Designing a minibinder against a RusA family endodeoxyribonuclease

The target was a RusA family crossover junction endodeoxyribonuclease from Rosenbergiella australiborealis.

Target sequence: MNEYRITLPWPPSNNTYYRHARGRNYLSEKAEKFAEEVNSIIQQQYLALKIPQKLSVTIYASPPDNRKRDLDNVLKGLFDAITKAGFWLDDSQIDHLSISRIAKRKGGGIHMQVRTLDDDSLLTWEDICSG

Starting binder, 71 residues: PSSAAVKKEMTRVLKGSLRKVDRMMKIAKRKGYSKRKTTRLLKKLLDAHNAIMDPLFVALAVAEAAEAAQQ

Co-folded model of the target and the binder:
Amino acid sequence: MNEYRITLPWPPSNNTYYRHARGRNYLSEKAEKFAEEVNSIIQQQYLALKIPQKLSVTIYASPPDNRKRDLDNVLKGLFDAITKAGFWLDDSQIDHLSISRIAKRKGGGIHMQVRTLDDDSLLTWEDICSG
Amino acid sequence: PSSAAVKKEMTRVLKGSLRKVDRMMKIAKRKGYSKRKTTRLLKKLLDAHNAIMDPLFVALAVAEAAEAAQQ
């Protein structure tokens, strides 16, 4: 199987993702719940595969409302939860990332499409800038 | 077989495959395998896993459809 499709809940906001108390950082209760939801989905779909190859990741982000948000704000919490769930080994495996905002929906949501890449698939500087 | 029985087998297969992955990662660290060699070996394990798991996904879809038709 070369392509994986995963639908996930909307992650909690970055402002509430980490708690800081007495010089320590730890996940908020909302972030812990999100991580458990992601883990449950990955387990239920038999996707805790520890995929070792380089990856192309496409993300469609359906926000829960009309608030202004930087498009990439969802990525850190999302990738931390996916890595913890064991879908891939580390998010440094991602060589191509595309993210699109799509129409809002109640509660929001994330849809991911992940493809494995062949070895030596990276473009060079010359591939991009020459010509 | 029922969808529950198929899911139980899929869980068993996945757990077995992950044990092999964990063992391979330990061997790679102990023997100092390159990242490229480690990835190649882990990919072989994933391919073998998918060869077993892909028919089980088909069997699961069939079992769920049959159960939905029965109400």

The site centred on the target loop from Tyr46 to Gln53, which presents an aromatic ring, several aliphatic side chains and a lysine. Nearby lay the target's Tyr4 on a strand, Gln45 in a helix, and Leu89 and Asp119 in other loops.

The starting binder met this surface with two helices. On helix 1, Lys7, Met10 and Leu14 gathered against target Tyr46, Leu18 and Val21 lay along target Lys50, Asp22 formed a salt bridge with that lysine, and Met25 reached target Leu89. On helix 2, Arg36 paired with target Asp120, Thr39 and Leu42 covered target Pro52, Lys43 rested on target Gln53, Leu46 touched target Leu49 and Ile51, and Phe57 met target Tyr46.

Every structure and binding effect described here is a computed estimate, and none was measured. Each variant was made from the running best and compared with it, beginning with the starting binder.

Variant 1. When R36K was put into the binder, predicted affinity for the target fell sharply. Arg36, on helix 2, had formed a salt bridge with target Asp120, whereas the lysine variant could not be placed reliably on the target. Lysine keeps the positive charge but is shorter and offers fewer hydrogen-bond donors. That may have mattered here, although there was no trustworthy structure in which to check. The swap was dropped.

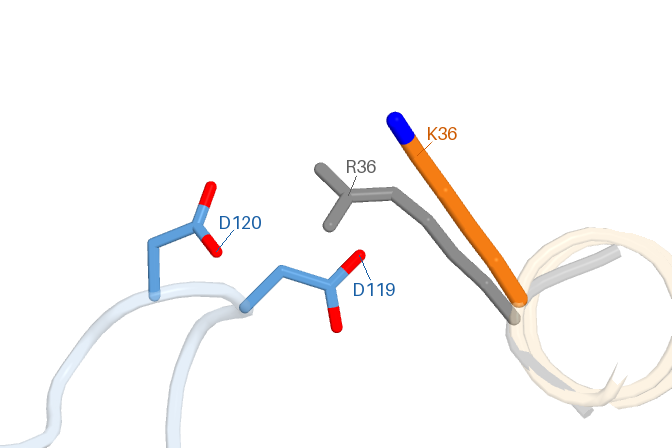
R36K near target Asp119 and Asp120, with the variant laid onto the earlier pose; in the close-ups the old side chain is gray, the new one orange and target residues blue. Throughout, dashed lines are the polar contacts of just the one model drawn; the discussion ignores those that don't recur across predictions.

Variant 2. T11M was predicted to weaken binding greatly. Thr11, on helix 1, had only grazed target Tyr46, and with methionine no dependable binding arrangement emerged. The longer side chain may have crowded a ring already surrounded by binder residues. Thr11 was retained.

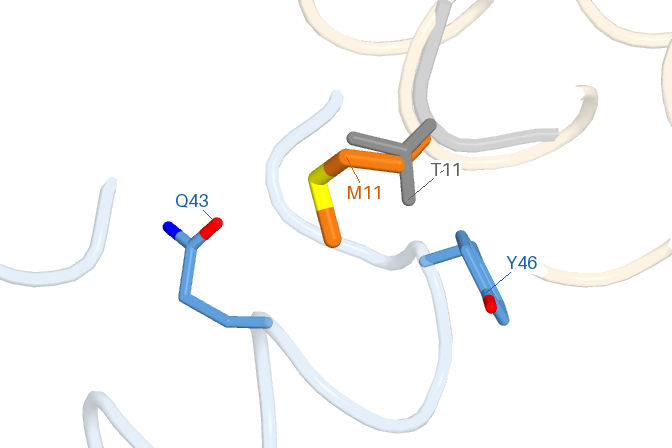
T11M near target Gln43 and Tyr46, with the variant laid onto the earlier pose.

Variant 3. For the D54F variant, computed affinity relative to the running best fell steeply. Asp54, on helix 2, had made only marginal contact with target Met1. Phenylalanine replaced a small charged group with a large nonpolar ring, and the position of the binder became uncertain. So faint an original contact did not explain the size of the loss. The swap was set aside.

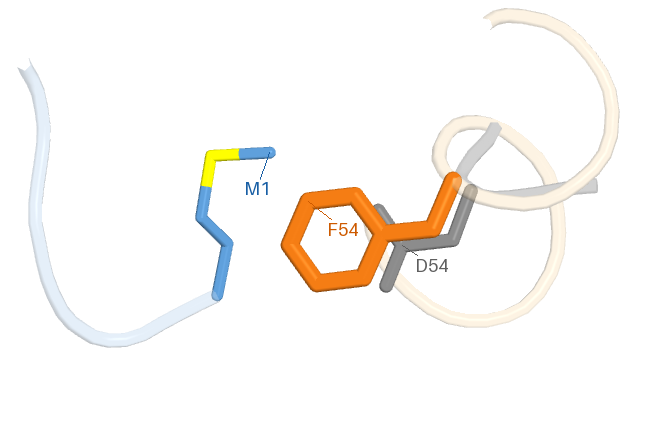
D54F near target Met1, with the variant superimposed on the earlier pose.

Variant 4. The K7A form of the binder was predicted to grip the target far less tightly. Lys7, on helix 1, had rested against target Tyr46, and the alanine variant had no well-defined pose. The hydrocarbon stem of a lysine can cover part of an aromatic ring, so trimming it to a methyl group plausibly removed useful packing. Lys7 stayed.

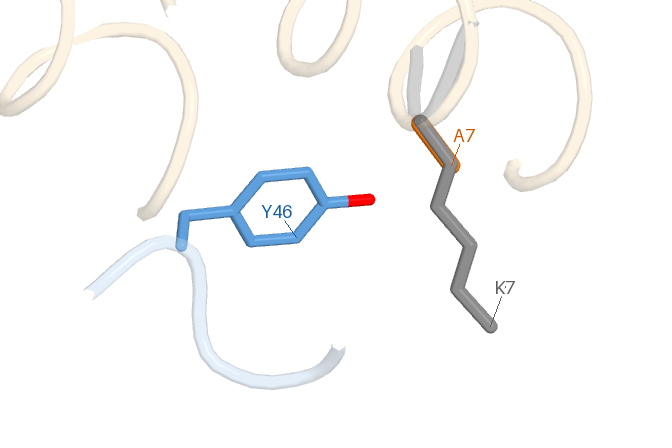
K7A beside target Tyr46, with the variant laid onto the earlier pose.

Variant 5. With D54N in the binder, expected affinity dropped a long way. Asparagine is close to aspartate in size and shape but lacks its charge, and even this modest change left the complex poorly defined. Again, the light touch of Asp54 on target Met1 offered little explanation. The swap was not kept.

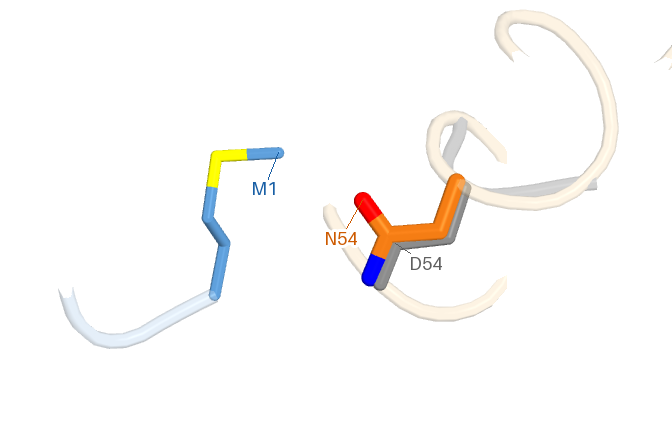
D54N near target Met1, with the variant overlaid on the earlier pose.

Variant 6. D54L weakened modelled binding severely. Leucine suits a helix and could in principle lie against target Met1, but no credible complex resulted. Aromatic, polar and aliphatic replacements had now fared alike, suggesting either that the charge of Asp54 mattered in this design or that the starting pose was easily upset. The starting binder remained the running best.

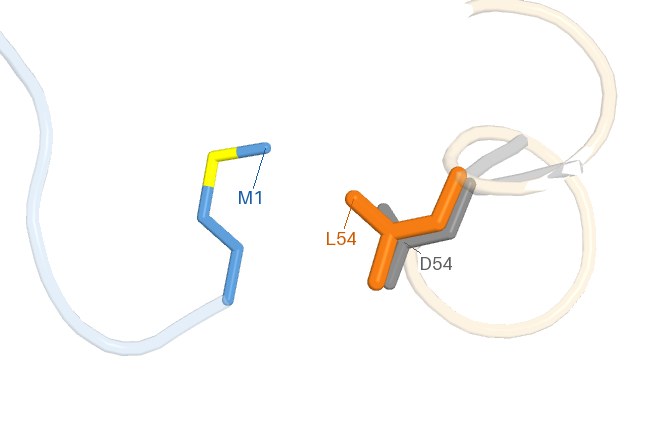
D54L near target Met1, with the variant laid onto the earlier pose.

Variant 7. For the A59K variant, predicted affinity rose above that of the running best. Neither alanine nor lysine at this helix 2 position kept any lasting contact with the target. Elsewhere, however, a backbone hydrogen bond appeared between binder Lys7 and target Tyr46. The benefit was presumably indirect, perhaps a small change in how the helices sat, and the contacts did not show its cause. A59K was carried forward into the new running best.

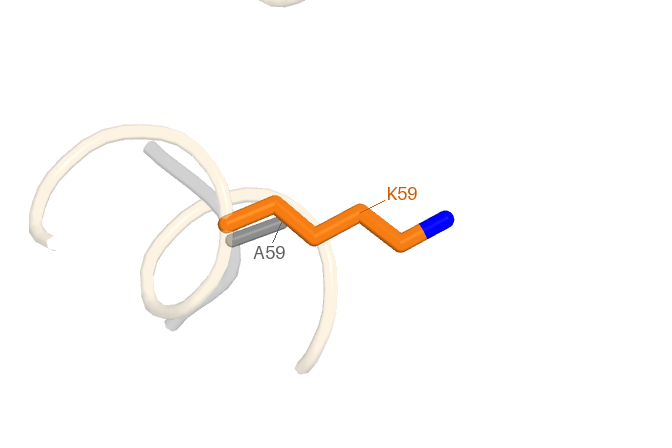
A59K on the binder, with no target residue near enough to be drawn.

Variant 8. The L14H form was predicted to hold the target much less tightly. Leu14, on helix 1, had been part of the cluster around target Tyr46. The histidine variant bound in a different pose, with His14 hydrogen bonding to target Tyr4 and Gln53 and lying against Ile51, Pro52 and Gln53. A polar ring was probably a poor substitute for leucine beside the tyrosine, and the new contacts evidently did not make up for the original fit. Leu14 was retained.

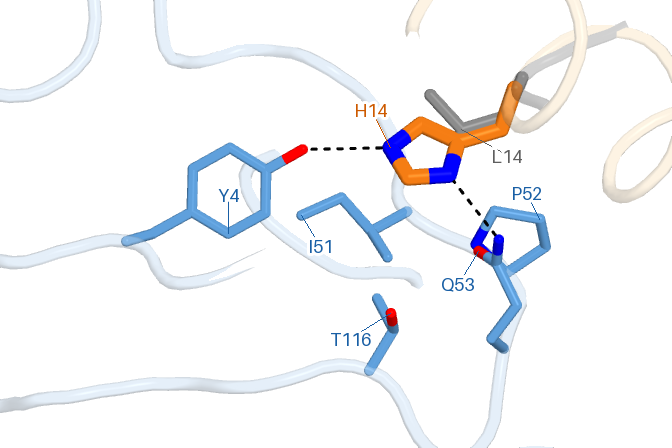
L14H with target Tyr4, Ile51, Pro52, Gln53 and Thr116, with the old binder laid onto the new pose.

Variant 9. When T11S was introduced, computed affinity held about steady. Serine brushed target Tyr46 just as threonine had, so the methyl group of Thr11 seemed to contribute little. Together with the methionine result on the starting binder, this suggested a position suited to small side chains. The running best was unchanged.

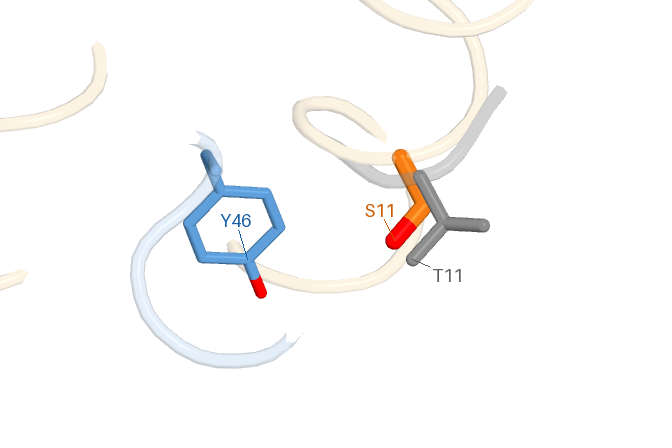
T11S beside target Tyr46.

Variant 10. R36K, now made in the binder carrying A59K, had essentially no effect on predicted binding. In this background Arg36 only skimmed target Asp119 and Asp120, while Lys36 formed a salt bridge with Asp120 that brought no clear gain. Lysine could therefore reach the aspartate, and the large loss in variant 1 more likely reflected a fragile starting design than a need for arginine. The swap was not adopted.

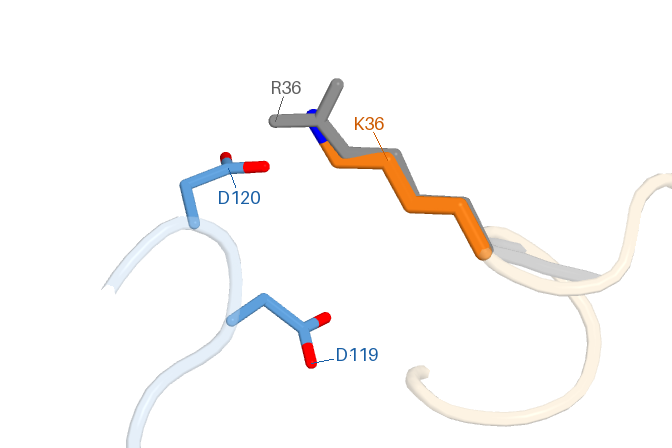
R36K near target Asp119 and Asp120.

Variant 11. For the L42Q variant, modelled affinity fell well below that of the running best. Leu42, on helix 2, had covered target Pro52. With glutamine the binder shifted, and Gln42 lay against target Tyr46 instead. Helix 1 also lost the packing of Leu14 on target Tyr46 and of Leu18 and Val21 on target Lys50. The nonpolar fit between leucine and the proline ring thus appeared to help hold both helices in register. Leu42 stayed.

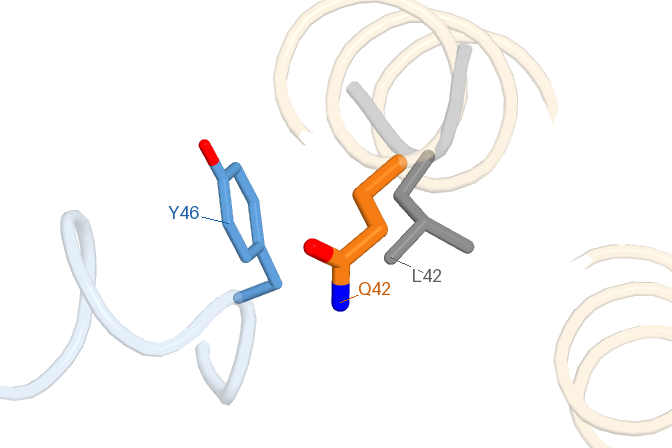
L42Q with target Tyr46, with the old binder laid onto the new pose.

Variant 12. The D22L form was expected to grip the target far more weakly. Asp22, on helix 1, had formed a salt bridge with target Lys50, and the leucine variant found no reliable placement. The lost charge pair was one possible cause, and a bulky nonpolar group beside the charged tip of the lysine was another. This variant alone could not separate them, and it was dropped.

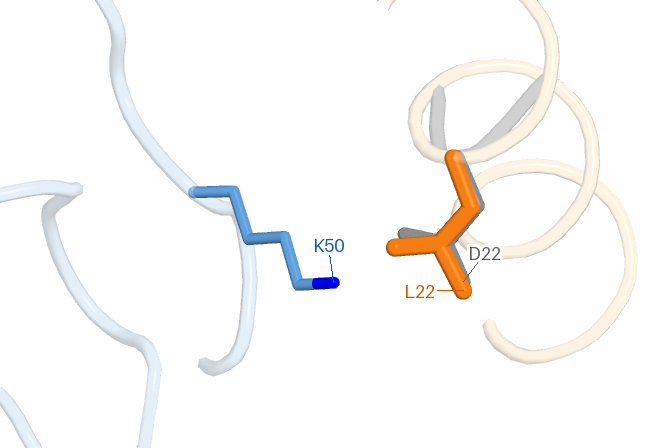
D22L near target Lys50, with the variant laid onto the earlier pose.

Variant 13. When D54N was put into the binder carrying A59K, predicted affinity stayed about the same. The faint contact with target Met1 disappeared, as did the backbone hydrogen bond between binder Lys7 and target Tyr46. The charge of Asp54 was therefore dispensable in this background, and that hydrogen bond seemed unlikely to account by itself for the benefit of A59K. As with R36K, a swap that had upset the starting binder was now tolerated. The running best kept Asp54.

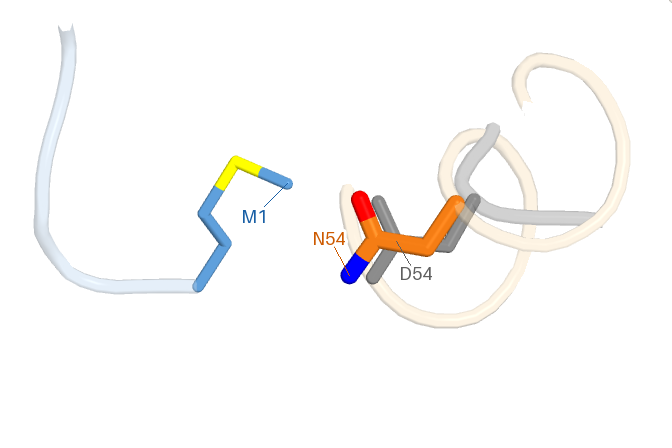
D54N near target Met1.

Variant 14. T39Y was predicted to weaken binding substantially. Thr39, on helix 2, had sat against target Pro52. The much larger tyrosine lay against target Gln53, Lys54, Asp118 and Asp119 instead and hydrogen bonded to the Lys54 backbone, while the backbone hydrogen bond between binder Lys7 and target Tyr46 was lost. The ring probably did not fit the space by the proline, and its wider reach did not compensate. Thr39 was retained.

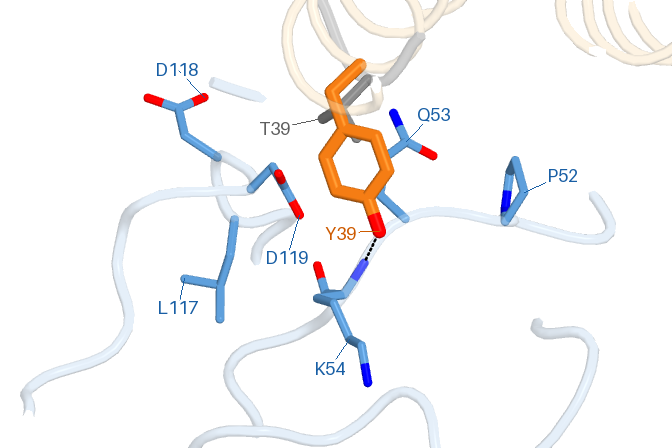
T39Y with target Pro52, Gln53, Lys54, Leu117, Asp118 and Asp119, with the old binder laid onto the new pose.

Variant 15. For the F57R variant, computed affinity relative to the running best rose. Phe57, on helix 2, had packed against target Tyr46, whereas Arg57 hydrogen bonded to the backbone of target Gln45 and Tyr46. Where a helix gives way to a loop, backbone carbonyls are often left free, and a guanidinium group is well suited to donating hydrogen bonds to them. That likely explained the advantage over a ring with no donors. F57R joined A59K in the running best.

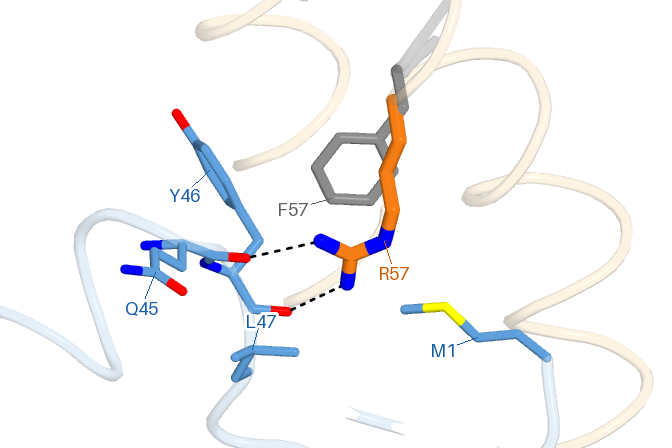
F57R with target Met1, Gln45, Tyr46 and Leu47.

Variant 16. The S17Y form was predicted to grip the target more tightly. Ser17, on helix 1, had made no persistent contact with the target. Tyr17 packed against target Leu49 and hydrogen bonded to its backbone, and a further hydrogen bond appeared between binder Asn50 and target Tyr4. Tyrosine seemed to span a gap that serine could not, supplying both a ring for the leucine and a hydroxyl for the main chain. S17Y was carried forward.

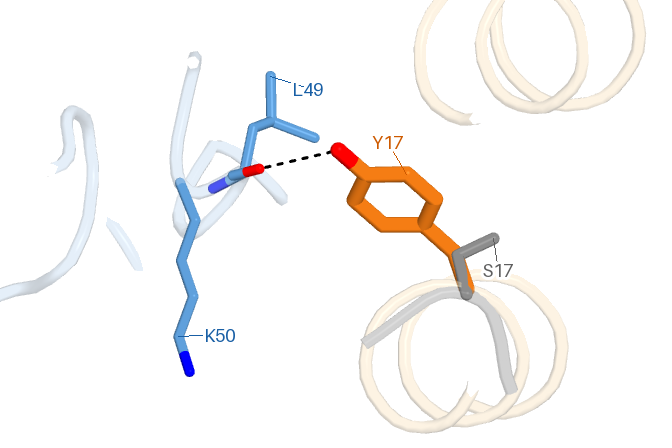
S17Y with target Leu49 and Lys50.

Variant 17. With D22T in the binder, expected affinity was little changed. The salt bridge to target Lys50 was lost, and Thr22 made no regular contact in its place. The charge pair was thus not essential in this design. The earlier loss with D22L may have come from the bulk and nonpolar character of leucine, or from a less forgiving background that lacked Arg57 and Tyr17. Asp22 was kept.

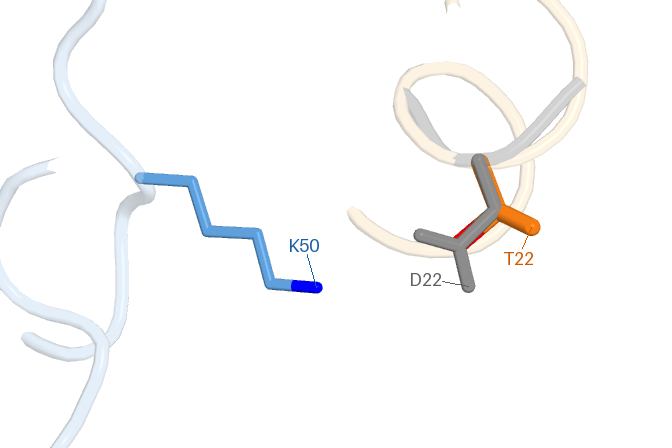
D22T near target Lys50.

The best design overall was variant 16, which combined S17Y/F57R/A59K. It was predicted to bind far better than the starting binder, and its interface was modelled with confidence.

Final binder: PSSAAVKKEMTRVLKGYLRKVDRMMKIAKRKGYSKRKTTRLLKKLLDAHNAIMDPLRVKLAVAEAAEAAQQ

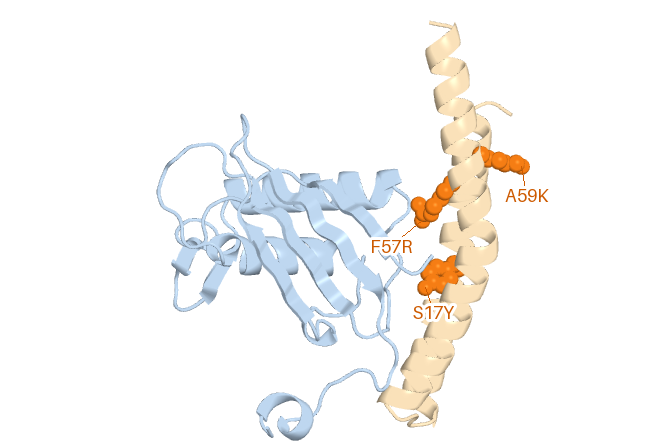
The whole final complex, with the target pale blue, the binder pale orange and the side chains that differ from the start as orange spheres.

For this target, the predictions favored close packing along the loop from Tyr46 to Gln53, supplemented by hydrogen bonds to the backbone. Target Tyr46 was best served by a long side chain at binder position 7 and nonpolar Leu14, with Met10 alongside and a small residue at position 11. Target Pro52 called for nonpolar Leu42 and compact Thr39. Binder Leu18, Val21, Met25, Lys43 and Leu46 completed the packing, although none was varied. The favored additions were an arginine at 57, which reached the backbone of target Gln45 and Tyr46 while still lying against the tyrosine, and a tyrosine at 17, which engaged target Leu49. Lys59 helped without steadily touching the target.

The predictions disfavored polar replacements for Leu14 or Leu42, trimming Lys7, bulky side chains at 11 or 39, and large nonpolar ones at 22 or 54, though several of these swaps were tried only on the easily upset starting binder. In the improved designs, the salt bridges at binder positions 22 and 36 made little computed difference, and new contacts were favored only where the packing on target Tyr46 and Pro52 was preserved.